The target was corrinoid adenosyltransferase from Psychrilyobacter.

Target sequence: MLKINYMIEAKGVIDELNCHLGKAAAMAKIDLPEVVEEVIEIQKNNFLVSYSLNNKTKITSKNISFLENKEKKYKEIVGKFDGFILQGGSLLGAEIHIARAVNRRLFRQVTYCSATGIHVDGVIFDYLNKLSNYLFILSKYINHRLGVEEIKVYGEQ

Starting minibinder sequence: MTLEEILQALAIVLVETARQLLEAFESTTDKEEGKRAFQMIRYVAEQSNLVYGGEKITEDHLRRFRKYFEGTELIRLSEALAALRQ

In silico complex, binder last:
């Protein structure tokens, strides 16, 4: 019973995540076309996450490397960051921040899937964690390209 | 205890362990603490796969796991794993 509930919730959160990414891709088609294809590719990978929760695992190290390569590229462009920002900036950047928040909720649901008896390979956790880091850097890259400053907050480092 | 009762008790312990690790993972601002919390979530997931997949839990698995359990949760896990040895 518990594992079925967590799996249903996780699949629902994946759908919600892909809805936000779909909105982001539509916005990007106008605001920053260069990121449209990678956002759609991530939607496809998220389908594989959903499939993997009750079938053979379809996420591989290739899906993670895709994110790592993009994250590295964007970090080089936006530079080092040592602090906290308010989630926002451009509308597209804010939408990516929303997607990241939903991805973090998905990570929690997948963890509970595993703890209650759904078989979840470690590569799924690796992918979702990398996706969170990637989405954060993608939002900063978007705001940088659109010329929108992010609001910095003082906090622990 | 029946096998089903043992697995239910184990799921309760694993879910509570997962909750504590997720809280640590999400609340920390220290990179090394965050990395360690993530690695432990991965470890708990791997142990869950072994237990639910019918693999035996070894004393080495329990030793590693004890670092992150305290009090009642560790006692319940030890009782559940001992019952699985039959």
């Amino acid at each position: 019973m518990l594992k079925i509930n967590y799996m249903i919730e996780a699949k629902g959160v994946i759908d919600e995540l892909n809805c936000h990414l779909g909105k982001a891709a539509a916005m990007a088609k106008i605001d920053l076309p260069e990121v449209v294809e990678e956002v759609i590719e991530i939607q496809k990978n998220n389908f594989l996450v959903s499939y993997s929760l009750n079938n053979k695992t379809k996420i591989t190290s290739k899906n993670i490397s895709f994110l790592e390569n993009k994250e590295k590229k964007y970090k080089e462009i936006v530079g080092k960051f040592d602090g906290f920002i308010l989630q926002g900036g451009s509308l597209l950047g804010a939408e990516i921040h929303i997607a990241r928040a939903v991805n973090r909720r998905l990570f929690r649901q997948v963890t509970y899937c595993s703890a209650t008896g759904i078989h979840v390979d470690g590569v799924i956790f690796d992918y979702l964690n990398k996706l969170s880091n990637y989405l954060f850097i993608l939002s900063k890259y978007i705001n940088h390209r659109l010329g929108v400053e992010e609001i910095k907050v003082y906090g622990e480092q | 205890m029946t096998l089903e009762e043992i697995l239910q008790a184990l799921a309760i312990v694993l879910v509570e362990t997962a909750r504590q690790l997720l809280e640590a993972f999400e609340s920390t601002t220290d990179k090394e603490e965050g990395k360690r919390a993530f690695q432990m979530i991965r470890y708990v997931a791997e142990q869950s796969n072994l237990v639910y997949g019918g693999e035996k839990i070894t004393e080495d698995h329990l030793r590693r796991f004890r670092k992150y359990f305290e009090g009642t949760e560790l006692i319940r896990l030890s009782e559940a794993l001992a019952a699985l040895r039959q």

All structures and binding outcomes described here were predicted by computation, and none was measured in an assay.

## Step 1: Leu14 and Ser48

The starting design, the first reference, received two edits: leucine 14 to glutamine and serine 48 to lysine. Leu14, in binder helix 1, had rested against target Ala115, while Ser48, in helix 2, had only grazed target Ser114 and Ala115. Predicted affinity fell sharply, and both edits were dropped. The variant could not be placed reliably on the target. Long polar side chains may have suited this close-fitting patch poorly, though neither edit was tested alone.

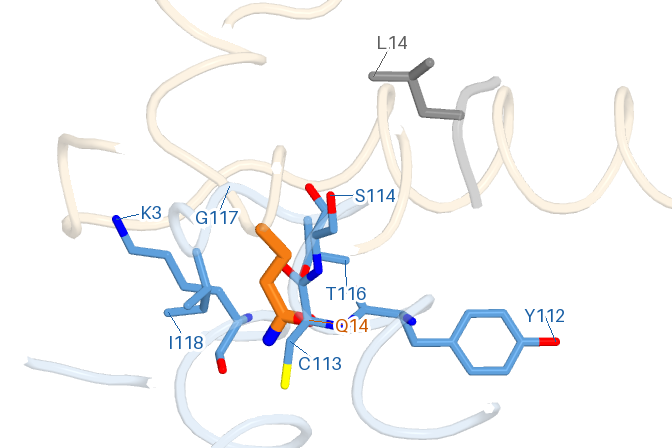
Leucine 14 (gray) to glutamine (orange), overlaid on the reference pose, with target residues including Tyr112, Ser114 and Thr116 in blue. Dashes in these pictures mark polar contacts in a single prediction; only those that persist from model to model count as bonds in the text.

## Step 2: Val15 and Phe38

This step changed binder valine 15 to asparagine and phenylalanine 38 to tyrosine. Val15, in helix 1, had touched target Tyr112 and Ala115, and Phe38, in helix 2, had sat against target Phe107, Phe125 and Asn129. The variant was a much poorer predicted binder and was set aside. No dependable complex emerged. Both edits put polar groups into largely nonpolar contacts, where shedding water could have been costly.

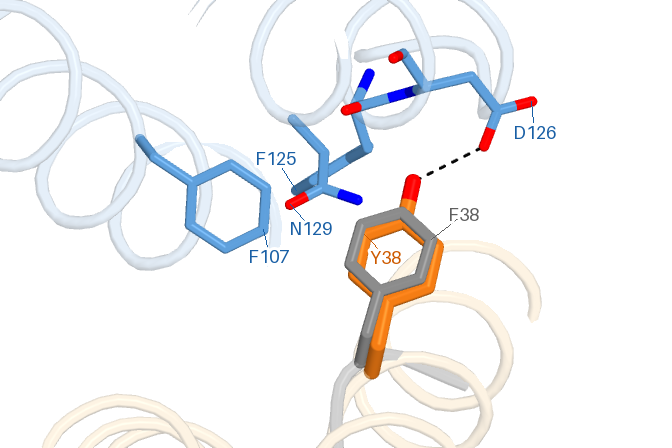
Phenylalanine 38 to tyrosine, beside target Phe107, Phe125, Asp126 and Asn129.

## Step 3: Glu26

The single edit was glutamate 26 to lysine, in binder helix 1. Glu26 had lain against target Arg108 and formed a salt bridge with it. Predicted binding was far weaker, so the reference stood. The binder's position became uncertain, probably because reversing the charge turned an attraction to Arg108 into a repulsion.

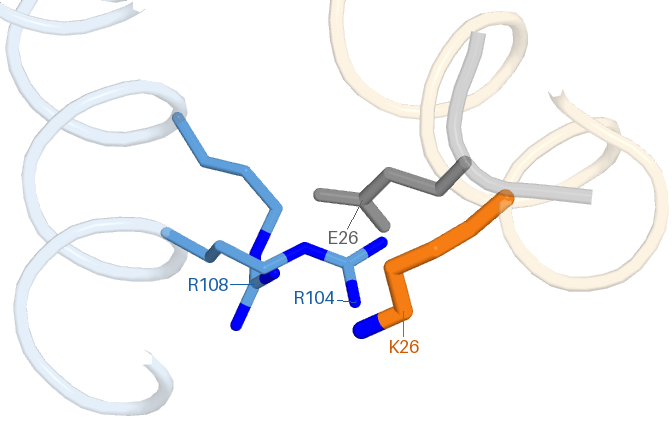
Glutamate 26 to lysine, overlaid on the reference pose, with target Arg104 and Arg108.

## Step 4: Ala18 and Tyr52

Alanine 18 to tryptophan was paired with tyrosine 52 to methionine. Binder Ala18, in helix 1, had contacted target Tyr112. Binder Tyr52, in helix 2, had covered target Ala115, Thr116 and Gly117 and hydrogen-bonded to the Ala115 backbone. Predicted affinity fell steeply, and the pair was discarded. There was no trustworthy bound structure to inspect. Crowding by the large tryptophan ring, loss of the tyrosine's hydrogen bond, or both could have been responsible.

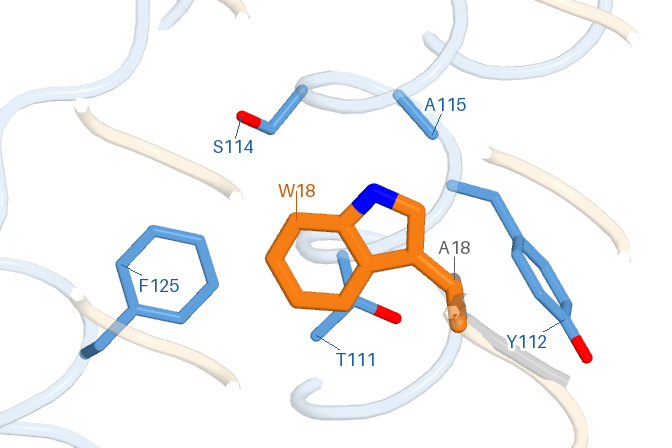
Alanine 18 to tryptophan, near target Thr111, Tyr112, Ser114, Ala115 and Phe125.

## Step 5: Ala18 and Ala45

Two binder alanines were replaced: alanine 18 to isoleucine and alanine 45 to tyrosine. Ala18 had met target Tyr112, and Ala45, in helix 2, had met target Phe125. The result was a far poorer predicted binder, and neither edit was kept. Its placement on the target was unresolved. An alanine that already reaches the target may leave little room for growth, but the two effects could not be separated.

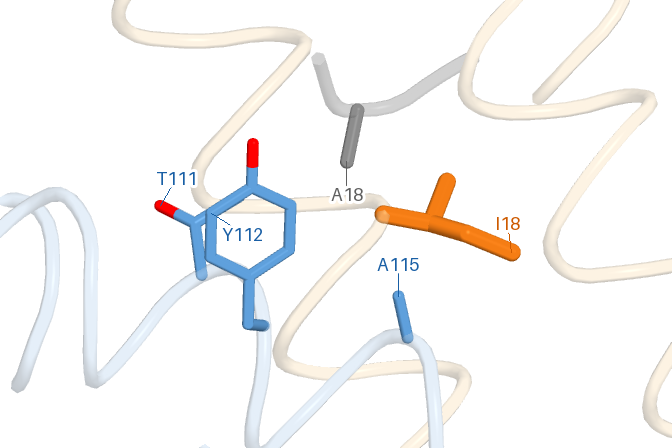
Alanine 18 to isoleucine, overlaid on the reference pose, with target Thr111, Tyr112 and Ala115.

## Step 6: Gly53

Glycine 53 to alanine altered a position in binder helix 2 that had no consistent contact with the target. Predicted affinity rose, and this variant became the reference. Ala53 made no consistent contact either, and binder Val15 lost its contact with target Ala115, so the contacts did not explain the gain. Alanine favors helices more than glycine does and may have steadied the turn carrying binder Tyr52.

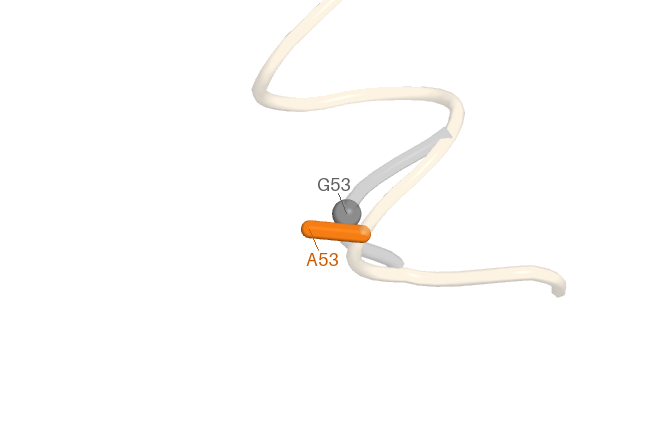
Glycine 53 to alanine, with no target residue near enough to be drawn.

## Step 7: Phe25 and Tyr52

The binder edits were phenylalanine 25 to tyrosine and tyrosine 52 to proline. Phe25, in helix 1, had leaned on target Phe107, and Tyr52 had held its hydrogen bond and packing along target Ala115 to Gly117. Predicted binding was much weaker, leaving the reference unchanged. No reliable arrangement of the two proteins was found. Proline could not supply the tyrosine's hydrogen bond and may have distorted helix 2, although the added hydroxyl at position 25 could also have contributed.

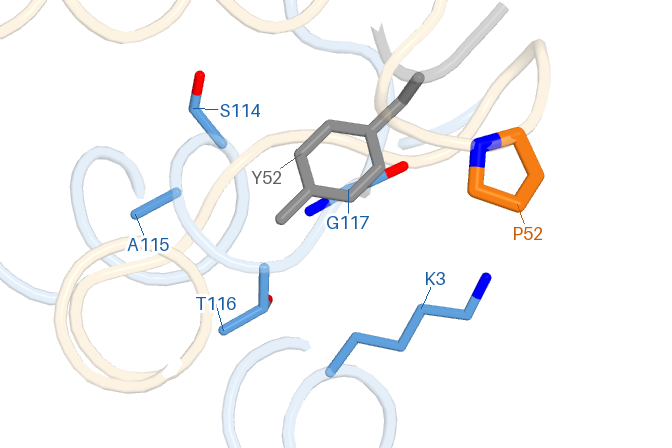
Tyrosine 52 to proline, overlaid on the reference pose, with target residues including Ala115, Thr116 and Gly117.

## Step 8: Ala45 and Tyr52

This step combined alanine 45 to threonine with tyrosine 52 to arginine. Binder Ala45 had touched target Phe125, and binder Tyr52 had lain across target Ala115 to Gly117, bonded to the Ala115 backbone. Predicted affinity fell by a wide margin, and the edits were dropped.

Thr45 kept target Phe125 and added Ser114, whereas Arg52 reached only target Gly117, packing there and hydrogen-bonding to its backbone. Contact with target Ala115 passed from binder Leu14 to Val15, and contact with target Phe125 from binder Ile41 to Arg42. A flexible arginine may have been a poor substitute for the broad ring, or threonine may have disturbed the nearby packing.

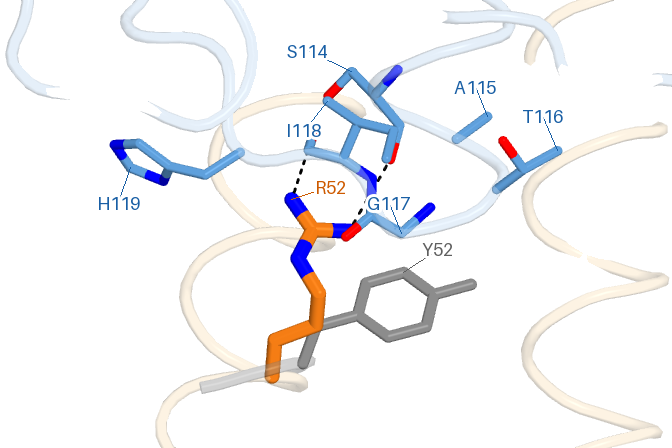
Tyrosine 52 to arginine, alongside target Ser114 through His119.

## Step 9: Glu26

Glutamate 26 to arginine replaced the binder side chain that had packed and paired with target Arg108. This made a far poorer predicted binder, which was not retained. As with lysine, the binding geometry was left in doubt. Both results suggested that a positive charge was repelled by the target's arginines.

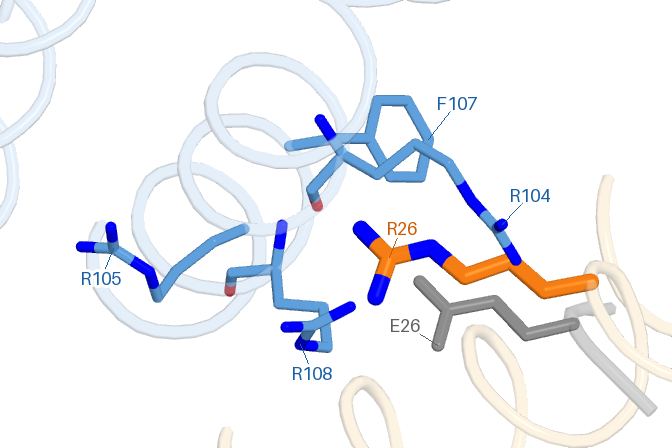
Glutamate 26 to arginine, overlaid on the reference pose, with target Arg104, Arg105, Phe107 and Arg108.

## Step 10: Lys67 and Leu84

Lysine 67 to glutamate, in binder helix 3, came with leucine 84 to alanine, in helix 4. Neither original residue had a persistent target contact. Predicted binding was stronger, and both edits entered the reference. The new residues also stayed off the interface, so contacts offered no explanation. A more negative overall charge or an effect on the binder's fold might have helped, but neither edit could be credited alone.

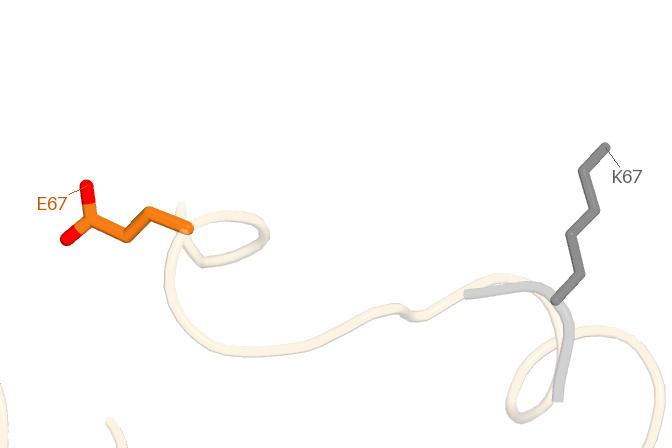
Lysine 67 to glutamate, with the earlier binder overlaid on the new pose and no target residue close enough to show.

## Step 11: Glu26 and Gln47

The edits were glutamate 26 to aspartate and glutamine 47 to methionine. Binder Glu26 had packed against and salt-bridged target Arg108, while Gln47, in helix 2, had no regular target partner. The variant was a better predicted binder and became the reference.

Asp26 formed salt bridges with both target Arg104 and Arg108, and Met47 stayed off the interface. Binder Val15 regained target Ala115, while binder Ala11, Leu14 and Ala18 lost their contacts with target Thr116, Ala115 and Tyr112, respectively. The shorter acid plausibly sat better between the two arginines, though a contribution from Met47 could not be excluded.

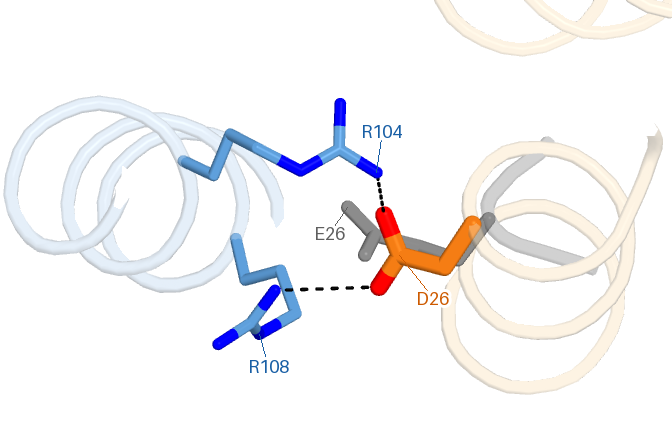
Glutamate 26 to aspartate, with target Arg104 and Arg108.

## Step 12: Tyr52

Tyrosine 52 to methionine was now made alone. In the reference, binder Tyr52 had hydrogen-bonded to the backbone of target Ala115 and rested on Thr116 and Gly117. Predicted affinity fell greatly, so tyrosine stayed. Met52 touched only target Gly117. Elsewhere, binder Ile41 reached target Thr111 and binder Ser48 bonded to the backbone of target Ser114, but these gains apparently did not make up for the missing ring and hydroxyl.

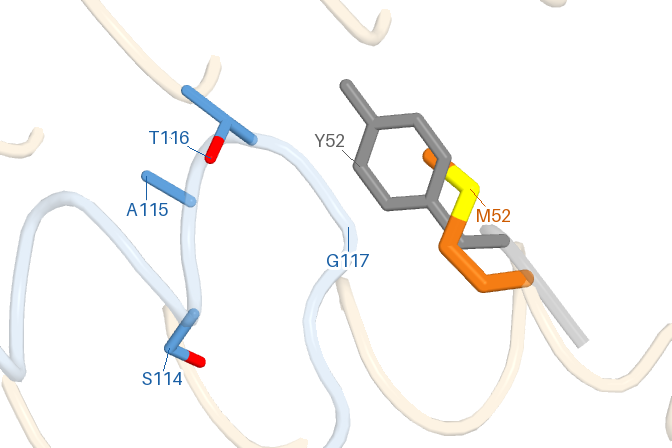
Tyrosine 52 to methionine, with target Ser114, Ala115, Thr116 and Gly117.

## Step 13: Asp26

Aspartate 26 to isoleucine changed the binder residue that had bridged target Arg104 and Arg108. Predicted binding was weaker, and the edit was not kept. Ile26 merely brushed the two arginines, making the lost salt bridges the likely cause. The setback was milder than those of lysine and arginine against earlier references, consistent with losing an attraction without adding a repulsion.

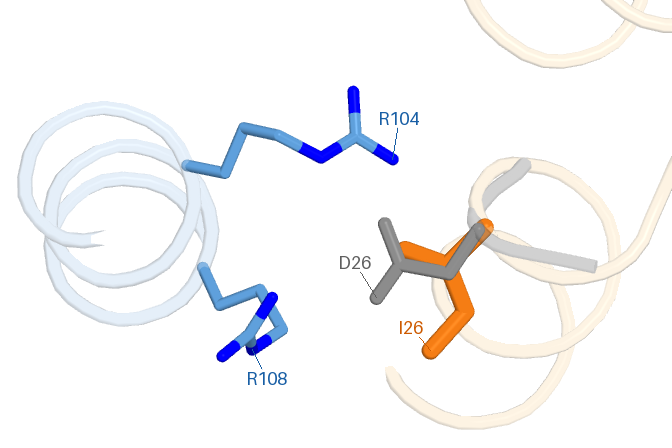
Aspartate 26 to isoleucine, with target Arg104 and Arg108.

## Step 14: Phe38

The edit was phenylalanine 38 to arginine. Binder Phe38 had nestled against target Phe107, Phe125, Asp126 and Asn129. A much poorer predicted binder resulted, and the reference held. Arg38 retained only target Asn129. Binder Ile41 and Arg42 gained packing with target Thr111 and Asp126, respectively, and binder Ser48 bonded to the target's Ser114 backbone. Losing nonpolar contact with both target phenylalanines probably outweighed these additions.

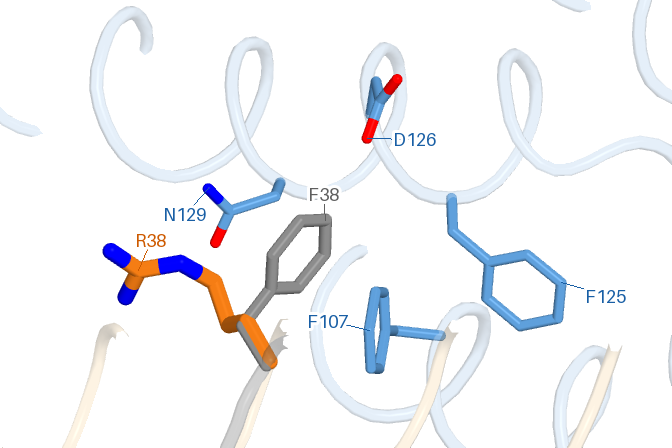
Phenylalanine 38 to arginine, with target Phe107, Phe125, Asp126 and Asn129.

## Step 15: Phe25

Phenylalanine 25 to glutamine replaced the binder ring that had lain against target Phe107. Predicted affinity fell heavily, and the edit was discarded. Gln25 hydrogen-bonded to target Arg104 and Asn129, and the binder moved on the target. Binder Val15, Arg19 and Leu22 lost target Ala115, Tyr112 and Phe107, respectively, while binder Ala11 and Leu14 gained contacts around target Ala115. The aromatic contact seemed to have held helix 1 in place in a way the new hydrogen bonds could not.

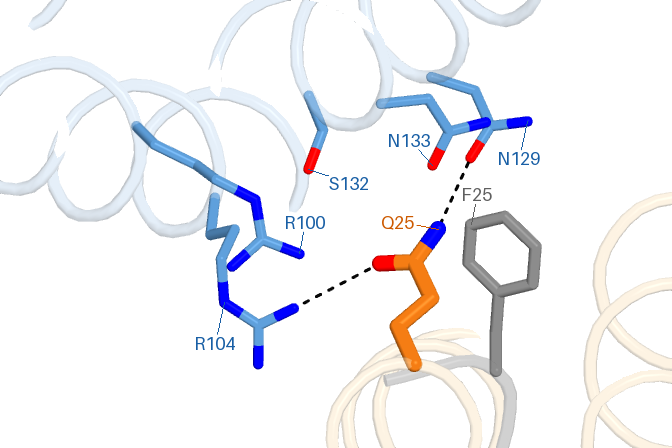
Phenylalanine 25 to glutamine, with the earlier binder overlaid on the new pose and target residues including Arg104 and Asn129.

## The resulting design

The best design was the reference from step 11, a far better predicted binder than the start. It carried glycine 53 to alanine, lysine 67 to glutamate, leucine 84 to alanine, glutamate 26 to aspartate and glutamine 47 to methionine, and its interface was modelled with confidence.

Final sequence: MTLEEILQALAIVLVETARQLLEAFDSTTDKEEGKRAFQMIRYVAEMSNLVYAGEKITEDHLRRFREYFEGTELIRLSEALAAARQ

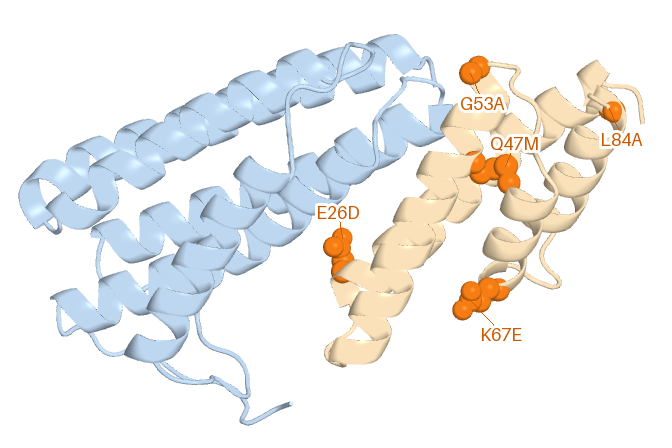
The whole final complex, with the target pale blue, the binder pale orange and side chains that differ from the start as orange spheres.

## What the predictions favored

The predictions favored a nonpolar face on binder helices 1 and 2 over target Phe107, Tyr112 and Phe125. Phenylalanines at binder positions 25 and 38 were central, supported by Val15, Leu22, Ile41 and Ala45. Around this core, the preferred residues were an acid at 26, facing target Arg104 and Arg108, and tyrosine at 52, bonding to the backbone of target Ala115. Binder Arg42 paired with target Asp126, and binder Asn49 bonded to target His119 and Val120, but neither was varied. Edits off the interface, including alanine at 53, also raised predicted affinity.

The clearest things to avoid were a positive charge or loss of the acid at 26, and removal of the rings at 25, 38 or 52. Larger residues at 18 and 45 and polar ones at 14 and 15 also appeared unfavorable, although that evidence came only from paired edits.